The target is a DUF6894 domain-containing protein from Hyphomicrobiales.

Target sequence: MKRYYFDLYNGDGLVSDENGQLFESPEQARAEAIRILHDIARDEMPDRDLVKITLKMRDTGGTQVLEASLTLNAAWTA

Starting nanobody, numbered sequentially along the chain: QVQLQESGGGLVQSGGSLRLSCAASRNIFSLYYVGWYRQAPGNQRELVASIMGRSYISYVDSVKGRFTISRDIAENTVYLQMNSLNPEDTAVYYCKGQKLGSDGVDDYWGKGTQVTVSS

Every structure and outcome here is computed, and none is measured.

## Trial 1: L100K/G101W

For L100K/G101W, predicted binding is greatly weakened relative to the running best, which remains the starting design. In the binder's CDR3, Leu100 lies against target Asn10, Glu44 and Ile53, while the backbone of Gly101 hydrogen-bonds to target Asn10 and Arg48. The variant cannot be placed reliably on the target, so there are no new contacts to read. A charge in place of leucine or a bulky ring in place of glycine could each disturb this loop, and the trial does not separate them.

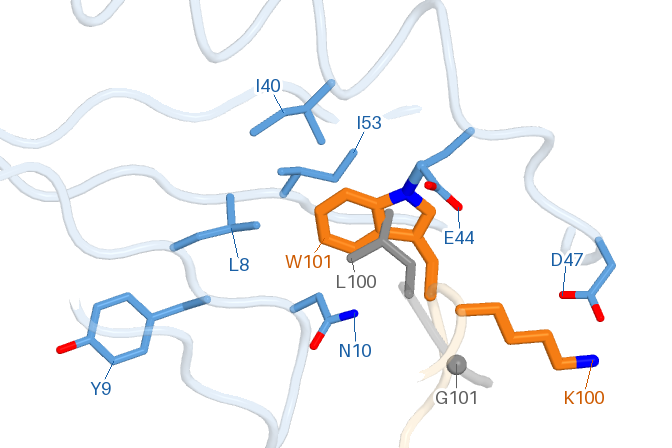
L100K/G101W near target Asn10, Glu44 and Ile53, with old side chains in gray, new ones in orange and target residues in blue. Here and below, any dashes link polar atoms that lie close in one sampled model; the discussion ignores those that don't recur across predictions.

## Trial 2: Y33K/Y56K

The Y33K/Y56K variant is dropped, as it is predicted to bind far worse. Binder Tyr33, in CDR1, touches target Val15. Binder Tyr56, in CDR2, nestles among target Phe6, Asp17, Gln21, Glu32 and Ile36, with a hydrogen bond to Asp17. With lysine at both positions, no dependable binding mode emerges. Losing aromatic packing is a plausible cause, though we cannot divide the blame between the two changes.

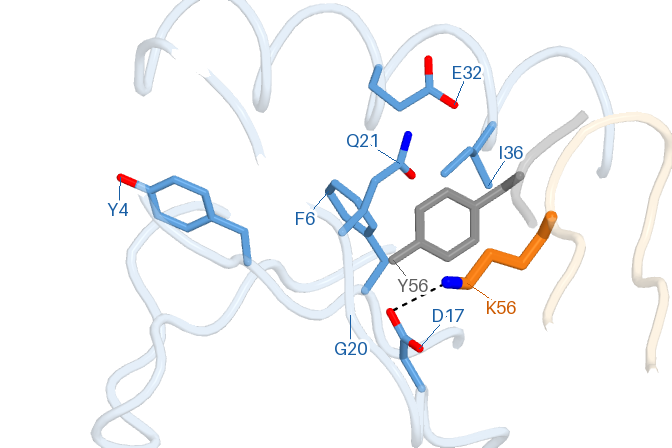
Y56K among target Phe6, Asp17, Gln21, Glu32 and Ile36.

## Trial 3: I57F

With I57F in place, the binder is predicted to roughly match the running best, so Ile57 stays. This CDR2 residue hydrogen-bonds to target Gln21 through its backbone, and phenylalanine does the same. The larger side chain finds no new partner on the target, which probably explains the indifference.

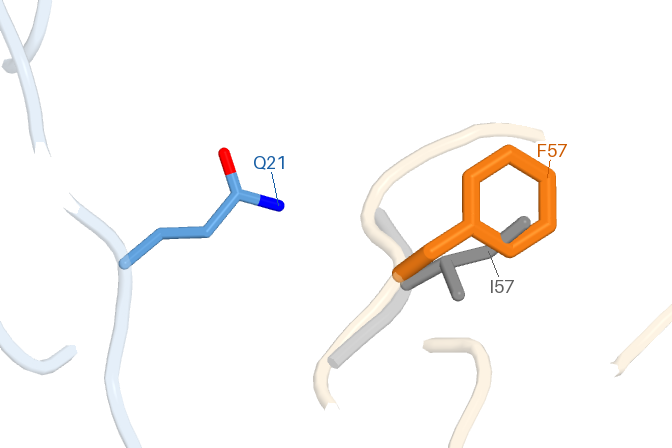
I57F beside target Gln21.

## Trial 4: Y32Q

In the Y32Q variant, modelled binding is stronger than in the running best, and the change is carried forward. In the binder's CDR1, Tyr32 rests against target Leu8, Val15, Ile40 and Glu44. Glutamine keeps the Ile40 contact and hydrogen-bonds to Glu44, but lets go of Leu8 and Val15. Meanwhile binder Leu100 trades target Ile53 for Leu8. The gain may come from the hydrogen bond, or from a slimmer side chain fitting more comfortably than the ring.

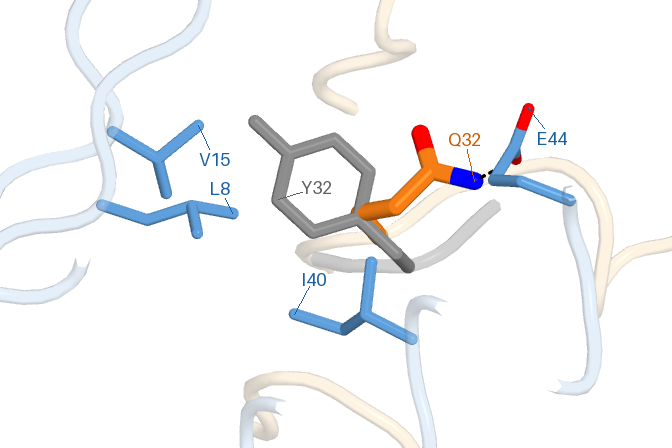
Y32Q with target Leu8, Val15, Ile40 and Glu44.

## Trial 5: Q32L

For Q32L, predicted binding improves, and this variant becomes the running best. Binder Leu32 gives up glutamine's hydrogen bond to target Glu44 and packs against target Leu8, Val15 and Ile40, while binder Leu100 withdraws from Leu8. That hydrogen bond is evidently dispensable. The target's strands and helix form a hydrophobic patch here, and leucine seems to suit it by being both less bulky than tyrosine and less polar than glutamine.

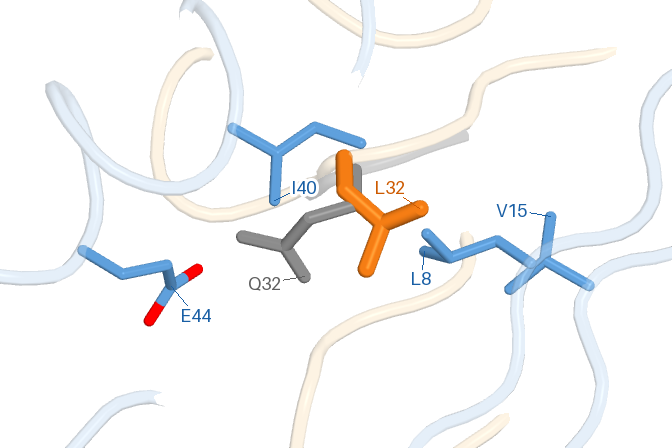
Q32L with target Leu8, Val15, Ile40 and Glu44.

## Trial 6: M52R

The M52R variant is one to drop, with far worse computed binding. Binder Met52, in CDR2, leans on target Ile36. Arginine keeps that contact and adds hydrogen bonds to the backbone of target Phe6, Val15 and Ser16. Those look attractive, but they draw a charged group into largely nonpolar surroundings without a salt bridge. Stripping water from the arginine probably costs more than the new bonds return.

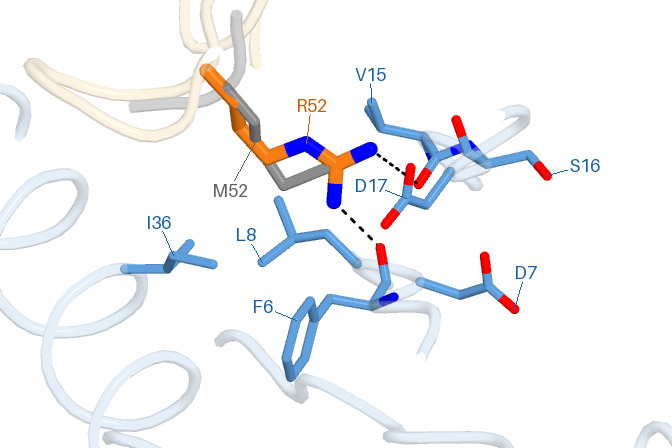
M52R near target Phe6, Val15, Ser16 and Ile36.

## Trial 7: Y33V

With Y33V in place, the binder is expected to underperform the running best, and the change is set aside. Both side chains touch target Val15, so the local contacts do not explain the loss, although valine may cover that surface less well than a ring. There are also shifts in the binder's CDR3: a backbone hydrogen bond to target Arg48 passes from Leu100 to Ser102, and Asp103 approaches the like charge of target Asp12.

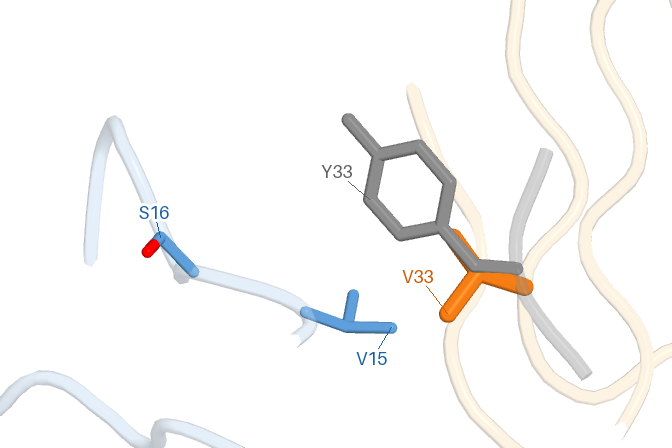
Y33V beside target Val15 and Ser16.

## Trial 8: V105T

In the V105T variant, the predicted hold on the target is weaker than in the running best, so valine stays. Binder Val105, in CDR3, sits on target Gly13 and Val15, whereas threonine retains only Gly13. Elsewhere, binder Met52 picks up target Val15 and binder Arg54 loses its packing against target Asp39. Threonine has nearly valine's shape with a hydroxyl replacing a methyl, which suggests that this spot prefers a nonpolar surface.

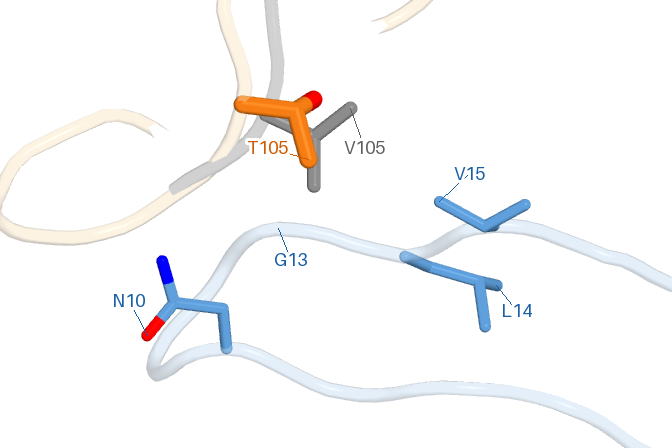
V105T near target Asn10, Gly13, Leu14 and Val15.

## Trial 9: Y33F/D107E

For Y33F/D107E, the prediction is improved binding, and both changes join Leu32 in the running best. Binder Phe33 keeps tyrosine's contact with target Val15, while binder position 107, in CDR3, makes no lasting target contact as either acid. Farther away, binder Tyr37 gains a hydrogen bond to target Glu18, and binder Ser58 gains one to the backbone of target Gly20. Binder Lys64 also no longer sits near the positive charge of target Arg3. The nanobody may be settling into a better seat, but neither change can take the credit alone.

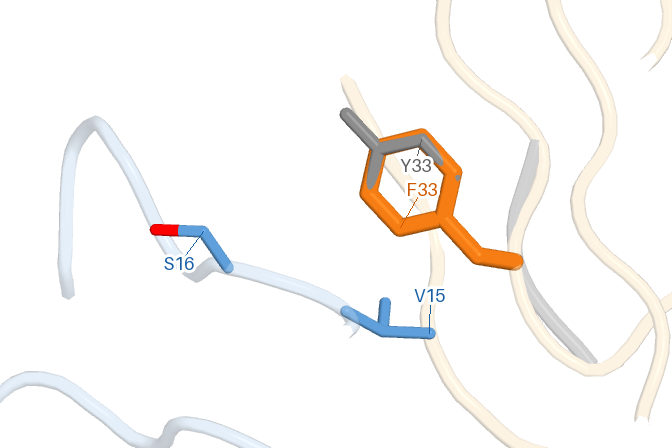
Y33F beside target Val15 and Ser16.

## Trial 10: Y56R

The Y56R variant is discarded, since it is modelled as binding far worse. Binder Arg56 forms a salt bridge with target Asp17 and still touches Ile36, but loses tyrosine's packing against target Phe6, Gln21 and Glu32. Among other shifts, binder Leu32 comes off target Leu8, binder Met52 moves from target Ile36 to Leu8, and binder Lys64 again nears target Arg3. A salt bridge appears to be a poor exchange for a ring that both fills this site and hydrogen-bonds within it.

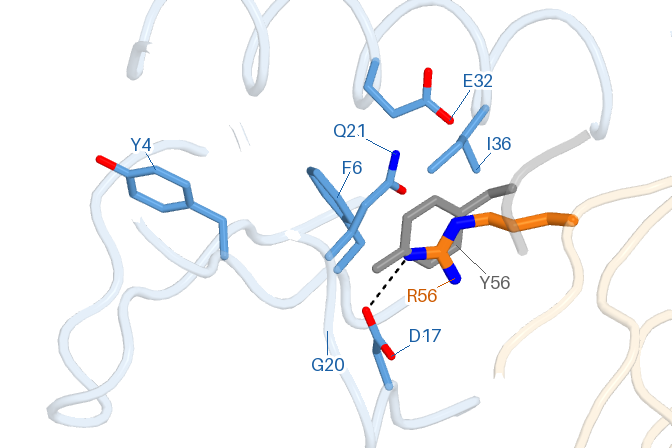
Y56R among target Phe6, Asp17, Gln21, Glu32 and Ile36.

## Trial 11: V105M

With V105M in place, computed binding is about level with the running best, which keeps its valine. Methionine preserves the contacts with target Gly13 and Val15 and reaches on to Leu8 and Asn10. However, binder Leu32 loses target Val15, and binder Tyr37 loses its hydrogen bond to target Glu18. A longer nonpolar side chain seems acceptable here, with its gains perhaps cancelled by those losses.

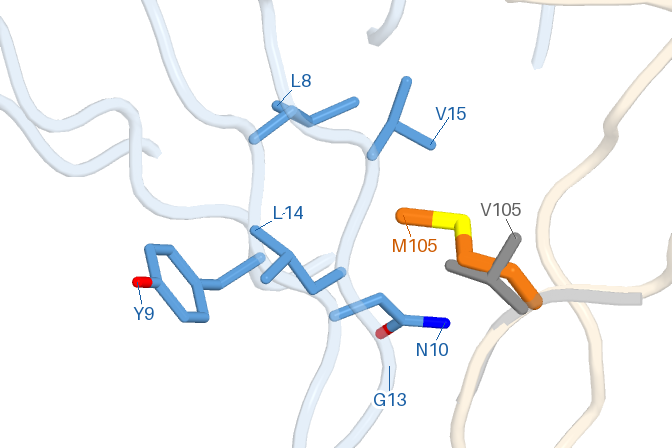
V105M near target Leu8, Asn10, Gly13 and Val15.

## Trial 12: S55T

In the S55T variant, binding is predicted to be about as strong as in the running best, and Ser55 is retained. Either side chain at this CDR2 position only grazes Glu32, Arg35 and Asp39 on the target's helix. The extra methyl presumably has too little to rest against to matter.

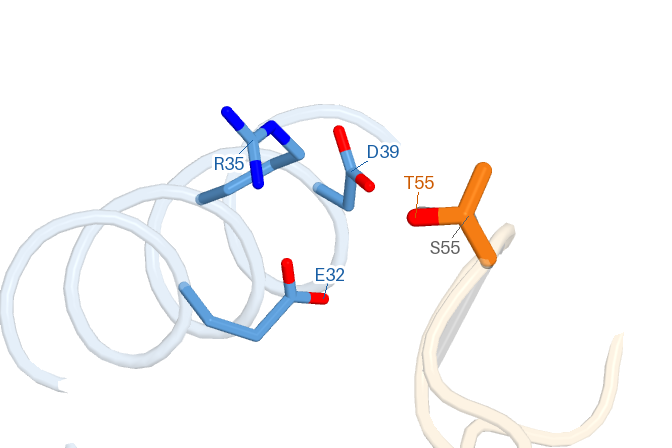
S55T near target Glu32, Arg35 and Asp39.

## Trial 13: L100K

For L100K alone, predicted binding falls far below the running best, and leucine stays. Lysine touches the same target residues, Asn10, Glu44 and Ile53, but brings its positive charge close to target Arg48. The backbone hydrogen bonds from binder positions 100 and 101 to Arg48 disappear, and binder Asp103 nears target Asp12. Repulsion from Arg48 is the likely problem, despite the nearby glutamate. This change could have been enough to cause the loss in trial 1, leaving the effect of G101W unknown.

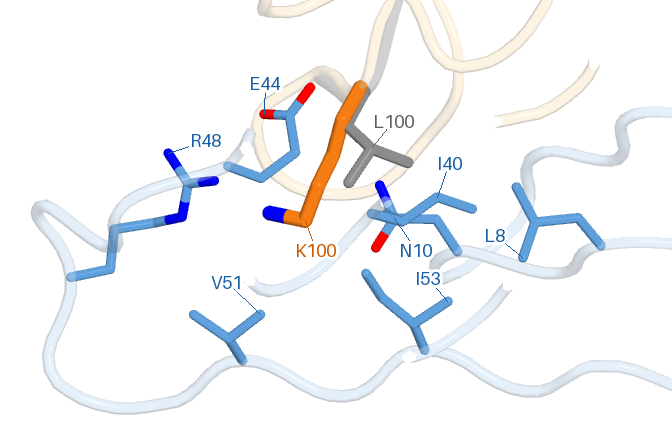
L100K with target Asn10, Glu44, Arg48 and Ile53.

## Trial 14: M52E/Y59W

The M52E/Y59W variant is dropped, with much worse predicted binding. In the running best, binder Met52 contacts target Ile36, and binder Tyr59, also in CDR2, merely brushes target Asn19. The variant yields no trustworthy arrangement on the target. Given the arginine result, charge at position 52 is the natural suspect, but the tryptophan may contribute too.

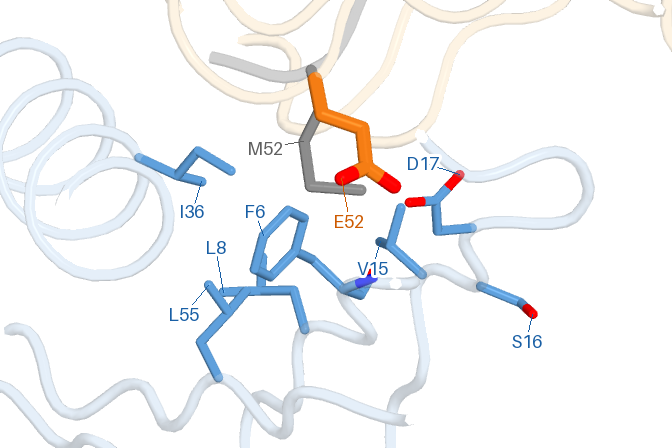
M52E, laid onto the earlier design's pose, near target Phe6, Leu8, Val15 and Ile36.

## Trial 15: R54G/V105W

With R54G/V105W in place, the binder is predicted to fall short of the running best, and neither change is kept. In the binder's CDR2, Arg54 lies against target Asp39 and forms a salt bridge with Asp43, albeit close to target Arg42. Glycine leaves only a glancing contact with Asp39.

Binder Trp105 spreads beyond valine's footprint to target Leu8, Tyr9, Asn10, Leu14 and Ile53, and hydrogen-bonds to the backbone of target Gly13. Yet binder Leu32 loses target Leu8, and binder Tyr37 loses target Glu18. The missing salt bridge, crowding by tryptophan, or both could outweigh the broader contact.

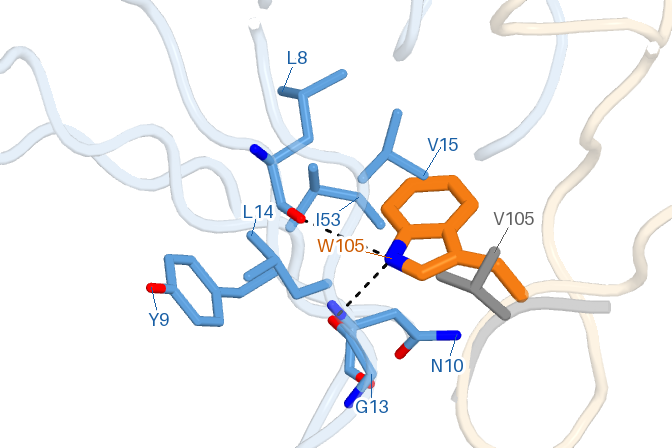
V105W with target Leu8, Tyr9, Asn10, Gly13, Leu14, Val15 and Ile53.

## Trial 16: I57P/G101P

In the I57P/G101P variant, modelled binding is far weaker, so the running best stands. The backbone hydrogen bonds persist, from binder position 57 to target Gln21 and from binder position 101 to target Asn10 and Arg48. The losses lie elsewhere: binder Tyr56 no longer packs against target Asp17, binder Leu100 leaves target Glu44, and binder Leu47 loses its backbone hydrogen bond to target Asn19. Proline restricts the backbone, so one or both changes may hold neighboring residues in less favorable positions.

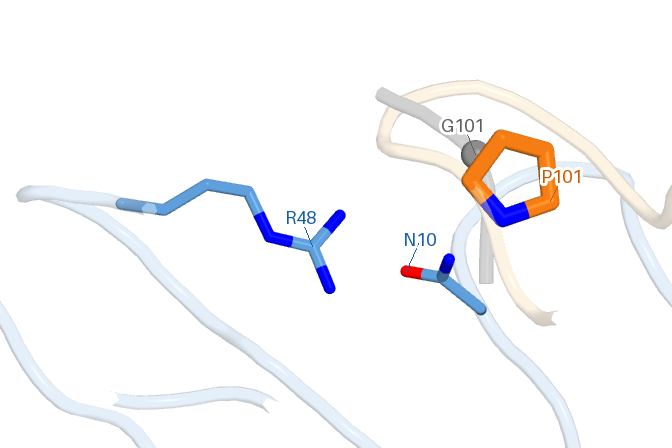
G101P beside target Asn10 and Arg48.

## The overall best

The best design is the one from trial 9, carrying Y32L/Y33F/D107E relative to the start. It is predicted to bind far better than the starting nanobody, and its interface is modelled with confidence.

Final sequence: QVQLQESGGGLVQSGGSLRLSCAASRNIFSLLFVGWYRQAPGNQRELVASIMGRSYISYVDSVKGRFTISRDIAENTVYLQMNSLNPEDTAVYYCKGQKLGSDGVDEYWGKGTQVTVSS

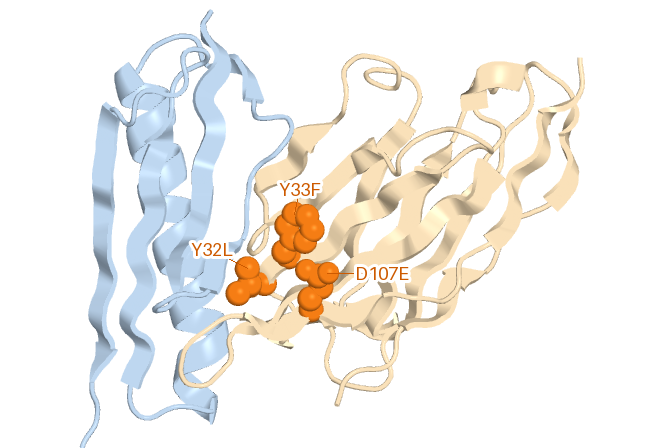
The whole final complex, with the target in pale blue, the binder in pale orange and the side chains that differ from the start as orange spheres.

## What this target wants

The predictions favor nonpolar cover for the target surface around Leu8, Val15, Ile36 and Ile40. On the binder, that means leucine at 32, an aromatic ring at 33, methionine at 52, and valine or methionine at 105. Binder Tyr56 is worth preserving for its combination of packing and a hydrogen bond to target Asp17, as is the uncharged Leu100 beside target Arg48.

Polar contacts surround this core. The binder's CDR3 backbone engages target Asn10 and Arg48, while binder Tyr37, Ile57 and Ser58 hydrogen-bond to target Glu18, Gln21 and Gly20, respectively. Binder Arg54 and Asp61 form salt bridges with target Asp43 and Arg3, though no trial isolates their worth. Binder positions 55 and 57 accept threonine and phenylalanine, respectively, without benefit.

The predictions disfavor arginine at binder positions 52 and 56, lysine at 100, valine at 33, threonine at 105, and prolines together at 57 and 101. Above all, they favor well-fitted, uncharged side chains in the core, even where a charged replacement offers a new hydrogen bond or salt bridge.